User: The target is NrfJ, from unclassified Nitrosomonadales, possibly a single domain of it.

Target sequence: MASTAVAAPQTNAADTAKPAVVLPAGHVPITAAPAAIQLTRKGKVLDVVDSPAYTYLQVTGDKAPVWLAAYKTDIAKGTVINYSDGVAMSNFHSKSLNRTFDTLIFVDRIEAEKK

Starting antibody Fv: VH: QVQLQESGPGLVKPSETLSLTCTVSGGSSSNNNYVLGWIRQPPGKGLEWIGSISSNGRTSYNPSLKSRVTISVDTSKNQFSLKMNSMTAADTAVYYCARGTLLPFLPGPEEVSIVFEYWGQGTLVTVSS VL: QSALTQPPSVSGAPGQRVAISCTGSSANIGRGSPVHWYQQLPRTAPKLLIYGNSKRPSGVPDRFSGSQSGTSASLVITGLQPEDEADYFCQSARLPFLKVVFGTGTKVTVL

The two are predicted to dock like this:
Amino acid sequence: MASTAVAAPQTNAADTAKPAVVLPAGHVPITAAPAAIQLTRKGKVLDVVDSPAYTYLQVTGDKAPVWLAAYKTDIAKGTVINYSDGVAMSNFHSKSLNRTFDTLIFVDRIEAEKK
Amino acid sequence: QVQLQESGPGLVKPSETLSLTCTVSGGSSSNNNYVLGWIRQPPGKGLEWIGSISSNGRTSYNPSLKSRVTISVDTSKNQFSLKMNSMTAADTAVYYCARGTLLPFLPGPEEVSIVFEYWGQGTLVTVSS
Amino acid sequence: QSALTQPPSVSGAPGQRVAISCTGSSANIGRGSPVHWYQQLPRTAPKLLIYGNSKRPSGVPDRFSGSQSGTSASLVITGLQPEDEADYFCQSARLPFLKVVFGTGTKVTVL
């Protein structure tokens, strides 16, 4: 709601880019299928470290393995995954693991590859 | 200290593509934990995040705008850019570039937030025939 | 929820206290996403005022304070001064799901 009174409302439209409206009393929402997040990266899981806030996954990358932080998941070591772009953070210290990751990429979504 | 300056056309015709560039200067590289972002504000209205690009080139976009927005960086020129397709009158706004600092927050789960510490002065983009 | 809810306006006389609420949901503020506050003077860019719920950047007077409880946050201005007349926006964002969300904005009027 961003209602039209202050901020533009968020839309839930799938890939139809036209409508600009989402929901509330006096608002007109647009509902779409939840396939908006693109999984443009691929890698094989080399290590998994679980924590209260995140599941940390080390995956194969173009030149070297990379560490990902994702919403809690049960994906196992050895799995090939597809995952979204994410925001990189350098020298991230996890107090719960008492561990510093040199580079950690926070990703919105990951999925195991079907085959 | 970090300074940001938007540049680009102030007038765009309906259905055309907006292209803006932000030049980042004066900053040190002592803190690499940041994102470069675009935020807009229609006249008399609130702030809307458009999207951000991290220092490693990864992007994240407002879902309501994602299908028509591209953010890119040119590190050789200390610049990052916004392209927004299919402009309409509803896209008339002041467009800001900003640098968001990535900060971990304690106690509890180790959450990371984005704080827009540095803002450009903004550039008005009017969509009119 | 596409925006954090703020009252459209608050007012006070010089020297008085005003408070601005910022209401989110269990998906953002209620899940521990910290709240940041920006002051926007007329025809200027926003300026960071409070971050991490309650911390002040260097140069921000201590008459500005912030707090968070439940699904809401609050910005308090004590000793209201004429130069405090501005728009105030709250903001939250949290990784890994980067969803930067601004509040609807509050105009503070000094009477």

Expert: All the structures and outcomes discussed here are computed predictions, not laboratory measurements.

User: I number each chain sequentially, with H: for heavy, L: for light and no prefix for the target. What does L:F97->K do?

Expert: It ranks worse than the starting design, which stays the parent, meaning the best design so far. The change replaces an aromatic ring in CDR-L3 with a flexible, positively charged side chain. Neither version has a reliable placement on NrfJ, so contacts cannot explain the drop.

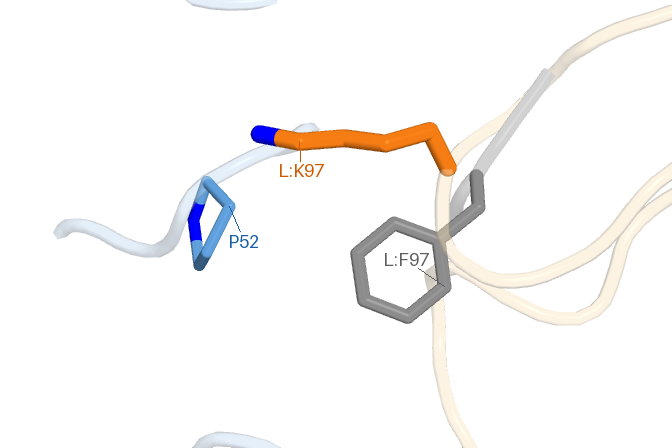
L:F97->K near target P52, with the parent overlaid on the new pose, the old side chain in gray, the new one in orange and the target in blue. The close-ups each come from a single predicted structure, whose polar contacts are dashed; the text counts only contacts that most of the models share.

User: What about H:N33->V + H:N56->S?

Expert: Computed binding goes down. CDR-H1 trades a polar amide for a branched hydrophobic group, while CDR-H2 trades another amide for a short hydroxyl side chain. The binding mode remains uncertain, and either change could be responsible.

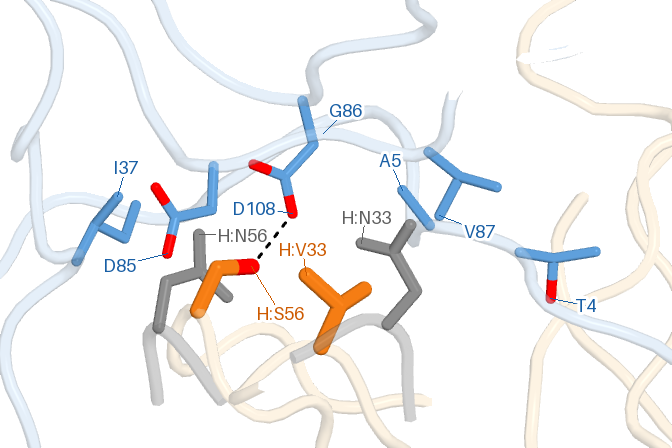
H:N33->V + H:N56->S, with the parent overlaid on the new pose, beside target T4, A5, I37, D85, G86, V87 and D108.

User: How does H:N32->Y + L:L95->R fare?

Expert: This pair is predicted to be harmful. It adds a bulky ring to CDR-H1 and puts a charge in place of a CDR-L3 leucine. With no trustworthy pose, I cannot say what either side chain faces.

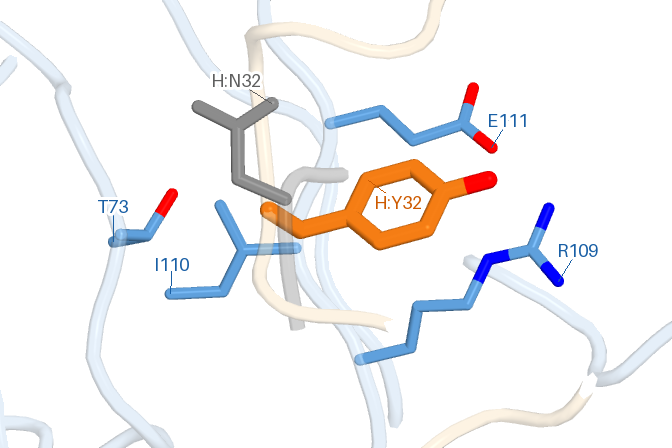
H:N32->Y near target T73, R109, I110 and E111, with the parent superimposed on the new pose.

User: And H:V112->H?

Expert: The design ranks below the parent. A compact hydrophobic residue in CDR-H3 becomes a larger, more polar ring. That may indicate a preference for a nonpolar side chain, though the complex is too uncertain to show why.

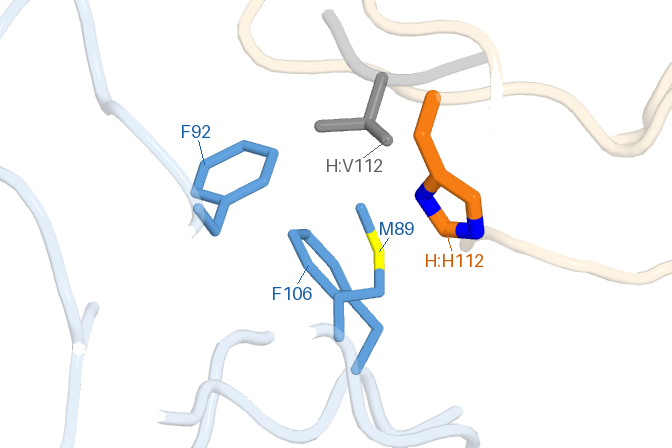
H:V112->H with target M89, F92 and F106.

User: What happens with H:S54->A + H:R58->D?

Expert: It lowers computed binding. CDR-H2 loses a hydroxyl and has a positive charge reversed. The antibody still finds no definite position, and the effects of these changes cannot be separated.

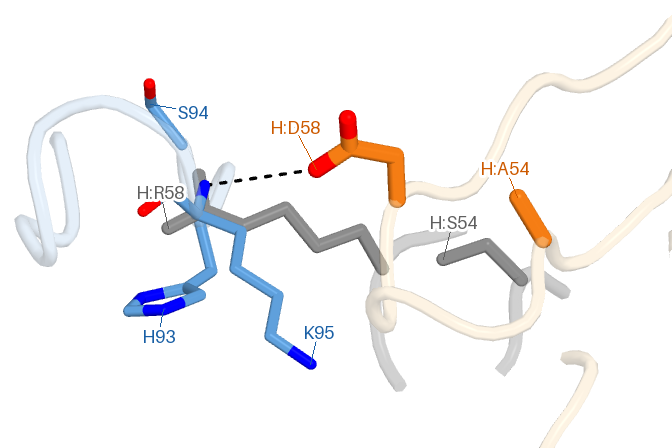
H:S54->A + H:R58->D near target H93, S94 and K95, with the parent overlaid on the new pose.

User: How about H:L106->A + L:L98->Y?

Expert: That ranks worse. A CDR-H3 leucine shrinks to a methyl group, and a CDR-L3 leucine becomes a larger aromatic residue. There are no dependable contacts to tell which matters.

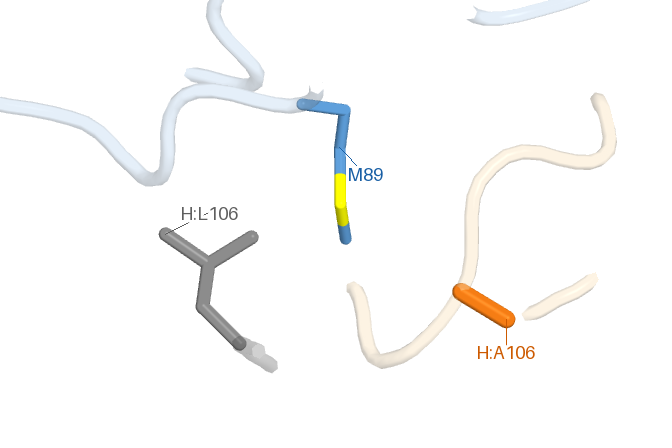
H:L106->A beside target M89, with the parent superimposed on the new pose.

User: What does L:L98->S do alone?

Expert: It is predicted to be harmful. Serine is smaller and more polar than leucine, and tyrosine also appears here in a lower-ranking design. Leucine's aliphatic shape may suit the position, but no settled pose supports that inference.

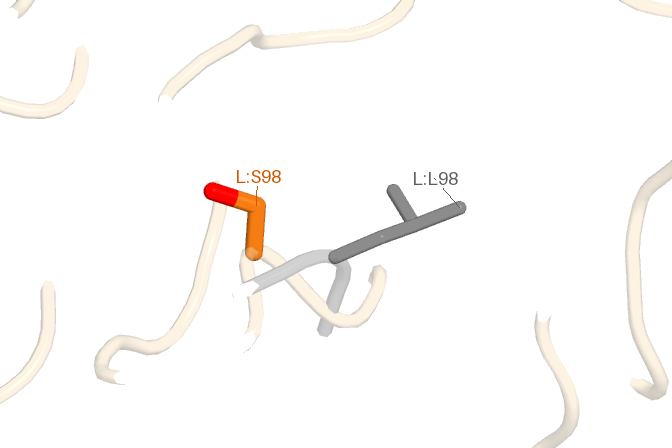
L:L98->S, with the parent overlaid on the new pose and no target residue close enough to draw.

User: And L:L95->A?

Expert: Computed binding falls. Alanine removes most of this CDR-L3 side chain, while the earlier arginine, in a paired change, adds a charge. Both results fit a need for hydrophobic bulk, although the docking remains unresolved.

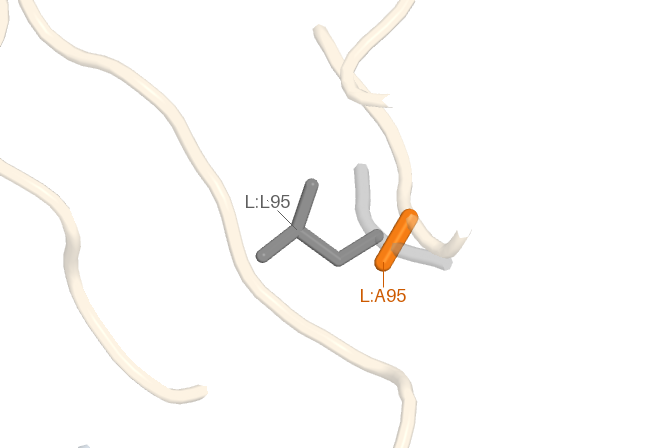
L:L95->A, with the parent superimposed on the new pose and no target residue within drawing range.

User: What is the effect of H:S113->D?

Expert: The design ranks worse, so the starting sequence is still the parent. The change adds a negative charge to CDR-H3, but without a credible pose the cause of the loss is unknown.

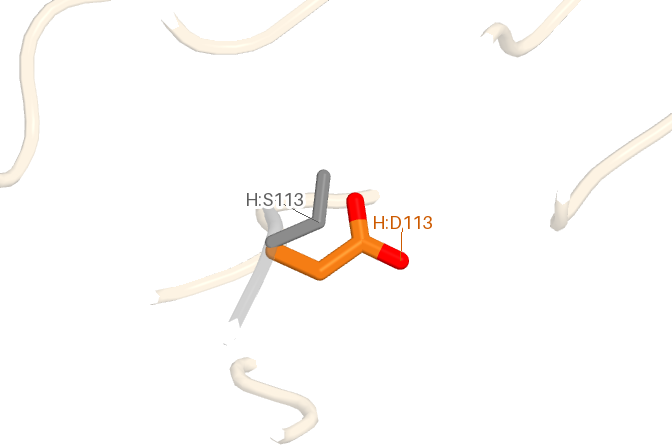
H:S113->D, with the parent overlaid on the new pose and no target residue near enough to show.

User: What about H:E110->D + L:P96->M?

Expert: Computed binding goes up by a large margin, and this design becomes the parent. The antibody now has a well-defined pose. In CDR-H3, H:D110 lies against Y54, F92 and S94 and hydrogen-bonds to Y56, S94, S96 and the backbone of K95. In CDR-L3, L:M96 rests on a largely hydrophobic patch formed by Y54, A70, Y71, F106 and V107.

Aspartate keeps glutamate's charge on a shorter arm, which may place the carboxylate neatly among the target's hydroxyl groups. Methionine offers more reach than proline and frees the loop backbone. Both explanations are plausible, but the changes arrive together, so neither gets sole credit.

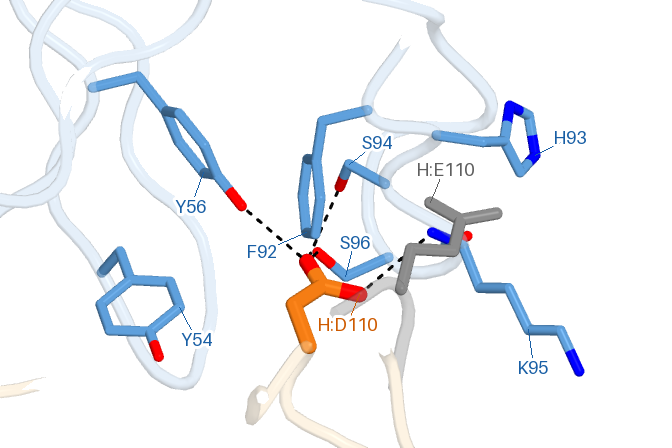
H:E110->D among target Y54, Y56, F92, H93, S94, K95 and S96.

User: On that parent, what does H:N56->S do?

Expert: It ranks far worse, and asparagine stays. H:N56 hydrogen-bonds to the backbone of G86 and A88 and presses against V87 and A88, along a target strand. Serine keeps the hydrogen bonding but loses the packing, and the antibody adopts a different pose. The shorter side chain probably cannot reach that backbone while preserving the surrounding fit, so keeping the same hydrogen-bond partners is not enough.

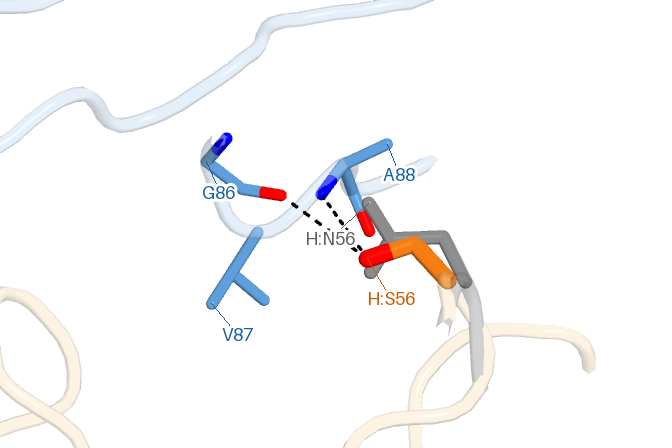
H:N56->S beside target G86, V87 and A88, with the parent overlaid on the new pose.

User: How does H:R58->Y fare?

Expert: It is predicted to be helpful and is carried forward. In CDR-H2, the arginine lies against G86 and V87 and forms a salt bridge with D108. Tyrosine keeps that packing, extends it to D85 and hydrogen-bonds to D108 instead. A rigid ring may cover this stretch better while still giving the carboxylate a partner. The pose also changes, so the gain need not be entirely local.

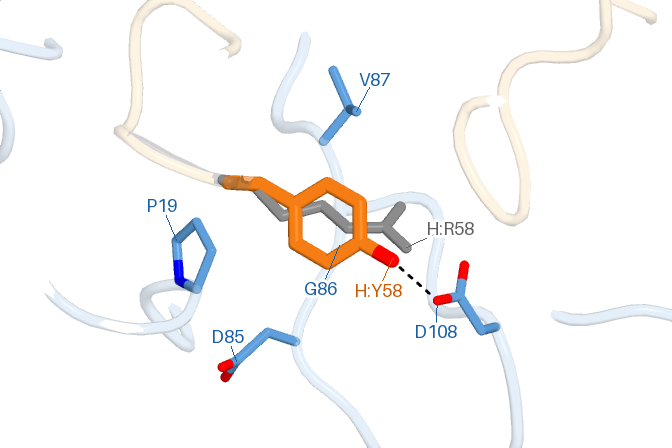
H:R58->Y with target P19, D85, G86, V87 and D108, and the parent superimposed on the new pose.

User: What happens with H:P104->N?

Expert: This design ranks better and takes over as the parent. The CDR-H3 proline has no consistent contact with NrfJ. In a different pose, asparagine sits against M89 and F92 and hydrogen-bonds to the backbone of H93. The likely benefit is that an idle position now engages the target, though releasing proline's constraint on the loop could also contribute.

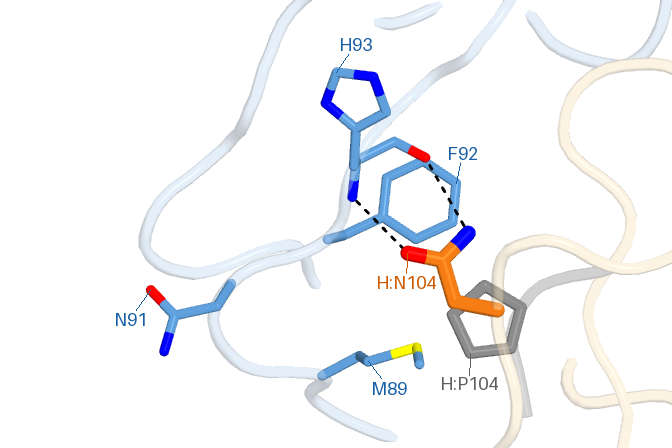
H:P104->N near target M89, N91, F92 and H93, with the parent overlaid on the new pose.

User: And L:M96->F?

Expert: Computed binding is about level, so the parent keeps methionine. Both side chains touch Y54, A69, A70, Y71 and F106, and phenylalanine also reaches V107. As the pose shifts, H:D110 gains a backbone hydrogen bond to Y54, but L:F97 loses its packing against Y71. These gains and losses may cancel, and the patch seems to accept either large hydrophobic residue.

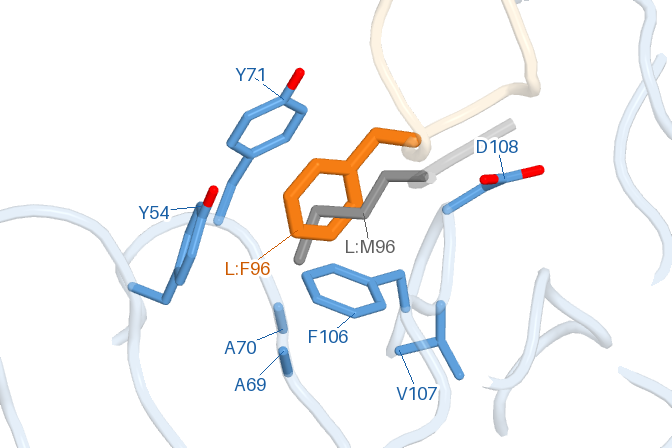
L:M96->F among target Y54, A69, A70, Y71, F106, V107 and D108.

User: What does L:R31->L do?

Expert: It is predicted to be harmless but brings no clear gain, and it is not kept. The CDR-L1 arginine rests against target L23, whereas leucine only grazes target L23, P24 and A25 in a shifted pose. This suggests that neither the charge nor close packing on this target loop matters much.

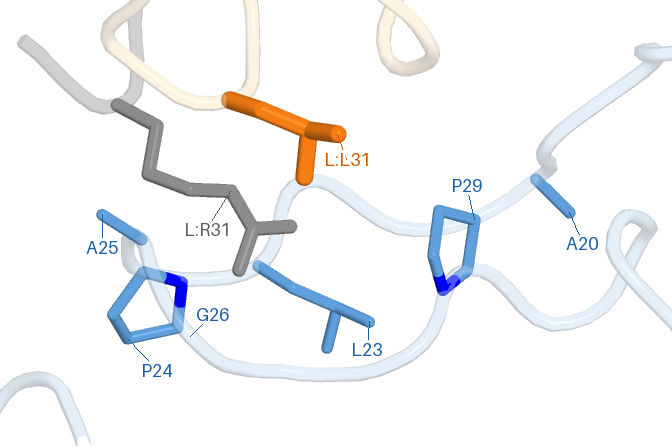
L:R31->L with target A20, L23, P24, A25, G26 and P29.

User: How about H:P109->A?

Expert: Computed binding goes down, and proline stays. H:P109 sits against P52, while alanine merely brushes A53 and the antibody docks differently. Besides supplying that packing, proline may hold CDR-H3 in a shape that positions the neighbouring H:D110. Compared with H:P104, it shows how prolines in the same loop can play quite different roles.

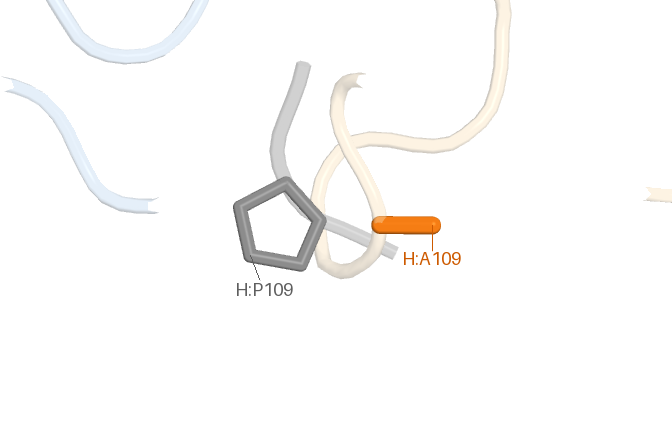
H:P109->A, with the parent superimposed on the new pose and no target residue close enough to draw.

User: What is the effect of H:L103->S?

Expert: The design ranks about the same, leaving the parent unchanged. Leucine and serine each make only glancing contact with M89. With a shift in pose, H:N104 and H:L106 gain backbone hydrogen bonds to K95, and H:D110 bonds to the backbone of S96. Meanwhile, H:N33 loses its packing on S90, H:Y58 its hydrogen bond to D108, and L:M96 its contact with A69. The rearrangement appears to balance out, with this CDR-H3 side chain contributing little directly.

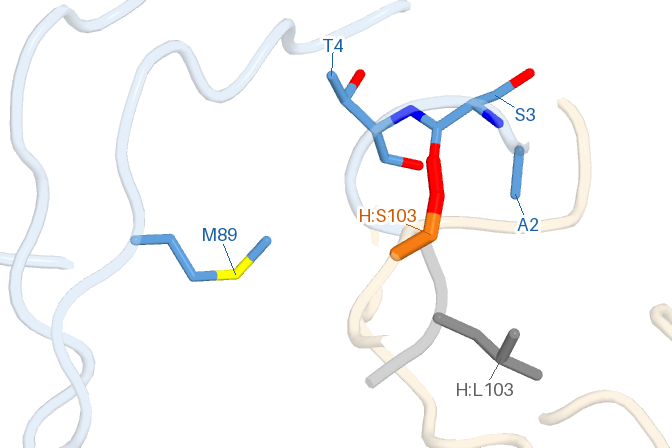
H:L103->S with target A2, S3, T4 and M89.

User: Which design is best overall?

Expert: The one carrying H:R58->Y + H:P104->N + H:E110->D + L:P96->M. It ranks far better than the start, and its interface is predicted with confidence.

Its sequence: VH: QVQLQESGPGLVKPSETLSLTCTVSGGSSSNNNYVLGWIRQPPGKGLEWIGSISSNGYTSYNPSLKSRVTISVDTSKNQFSLKMNSMTAADTAVYYCARGTLLNFLPGPDEVSIVFEYWGQGTLVTVSS VL: QSALTQPPSVSGAPGQRVAISCTGSSANIGRGSPVHWYQQLPRTAPKLLIYGNSKRPSGVPDRFSGSQSGTSASLVITGLQPEDEADYFCQSARLMFLKVVFGTGTKVTVL

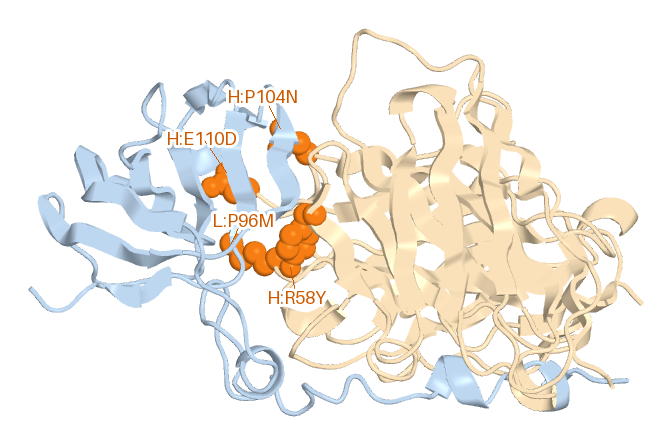
The whole final complex, with the target in pale blue, the binder in pale orange and the side chains that differ from the start as orange spheres.

User: What does this target want from a binder?

Expert: The predictions favor a polar anchor beside a broad hydrophobic contact. The anchor is the short carboxylate of H:D110, which hydrogen-bonds to S51, Y56, S94, S96 and the K95 backbone, with H:P109 alongside on P52. The hydrophobic contact centres on L:M96, where methionine or phenylalanine covers Y54, A69, A70, Y71 and F106. Nonpolar neighbours extend it: L:L95, L:L98 and H:L102 meet V87, H:V112 meets F92 and F106, and L:F97 meets I37 and Y71.

Along the target's strands, the predictions favor side chains that both pack and hydrogen-bond. H:N56 engages the backbone of G86 and A88, H:N33 that of S90, and H:N104 that of H93, while H:Y58 covers D85 to V87 and bonds to D108.

They argue against shortening H:N56 to serine or replacing H:P109 with alanine. Shrinking L:L95, or putting polar residues at L:F97, L:L98 or H:V112, also looks unfavorable, though that evidence comes from designs without a reliable pose. L:R31 and H:L103 appear more tolerant, each accepting the substitution tried with little change in computed binding.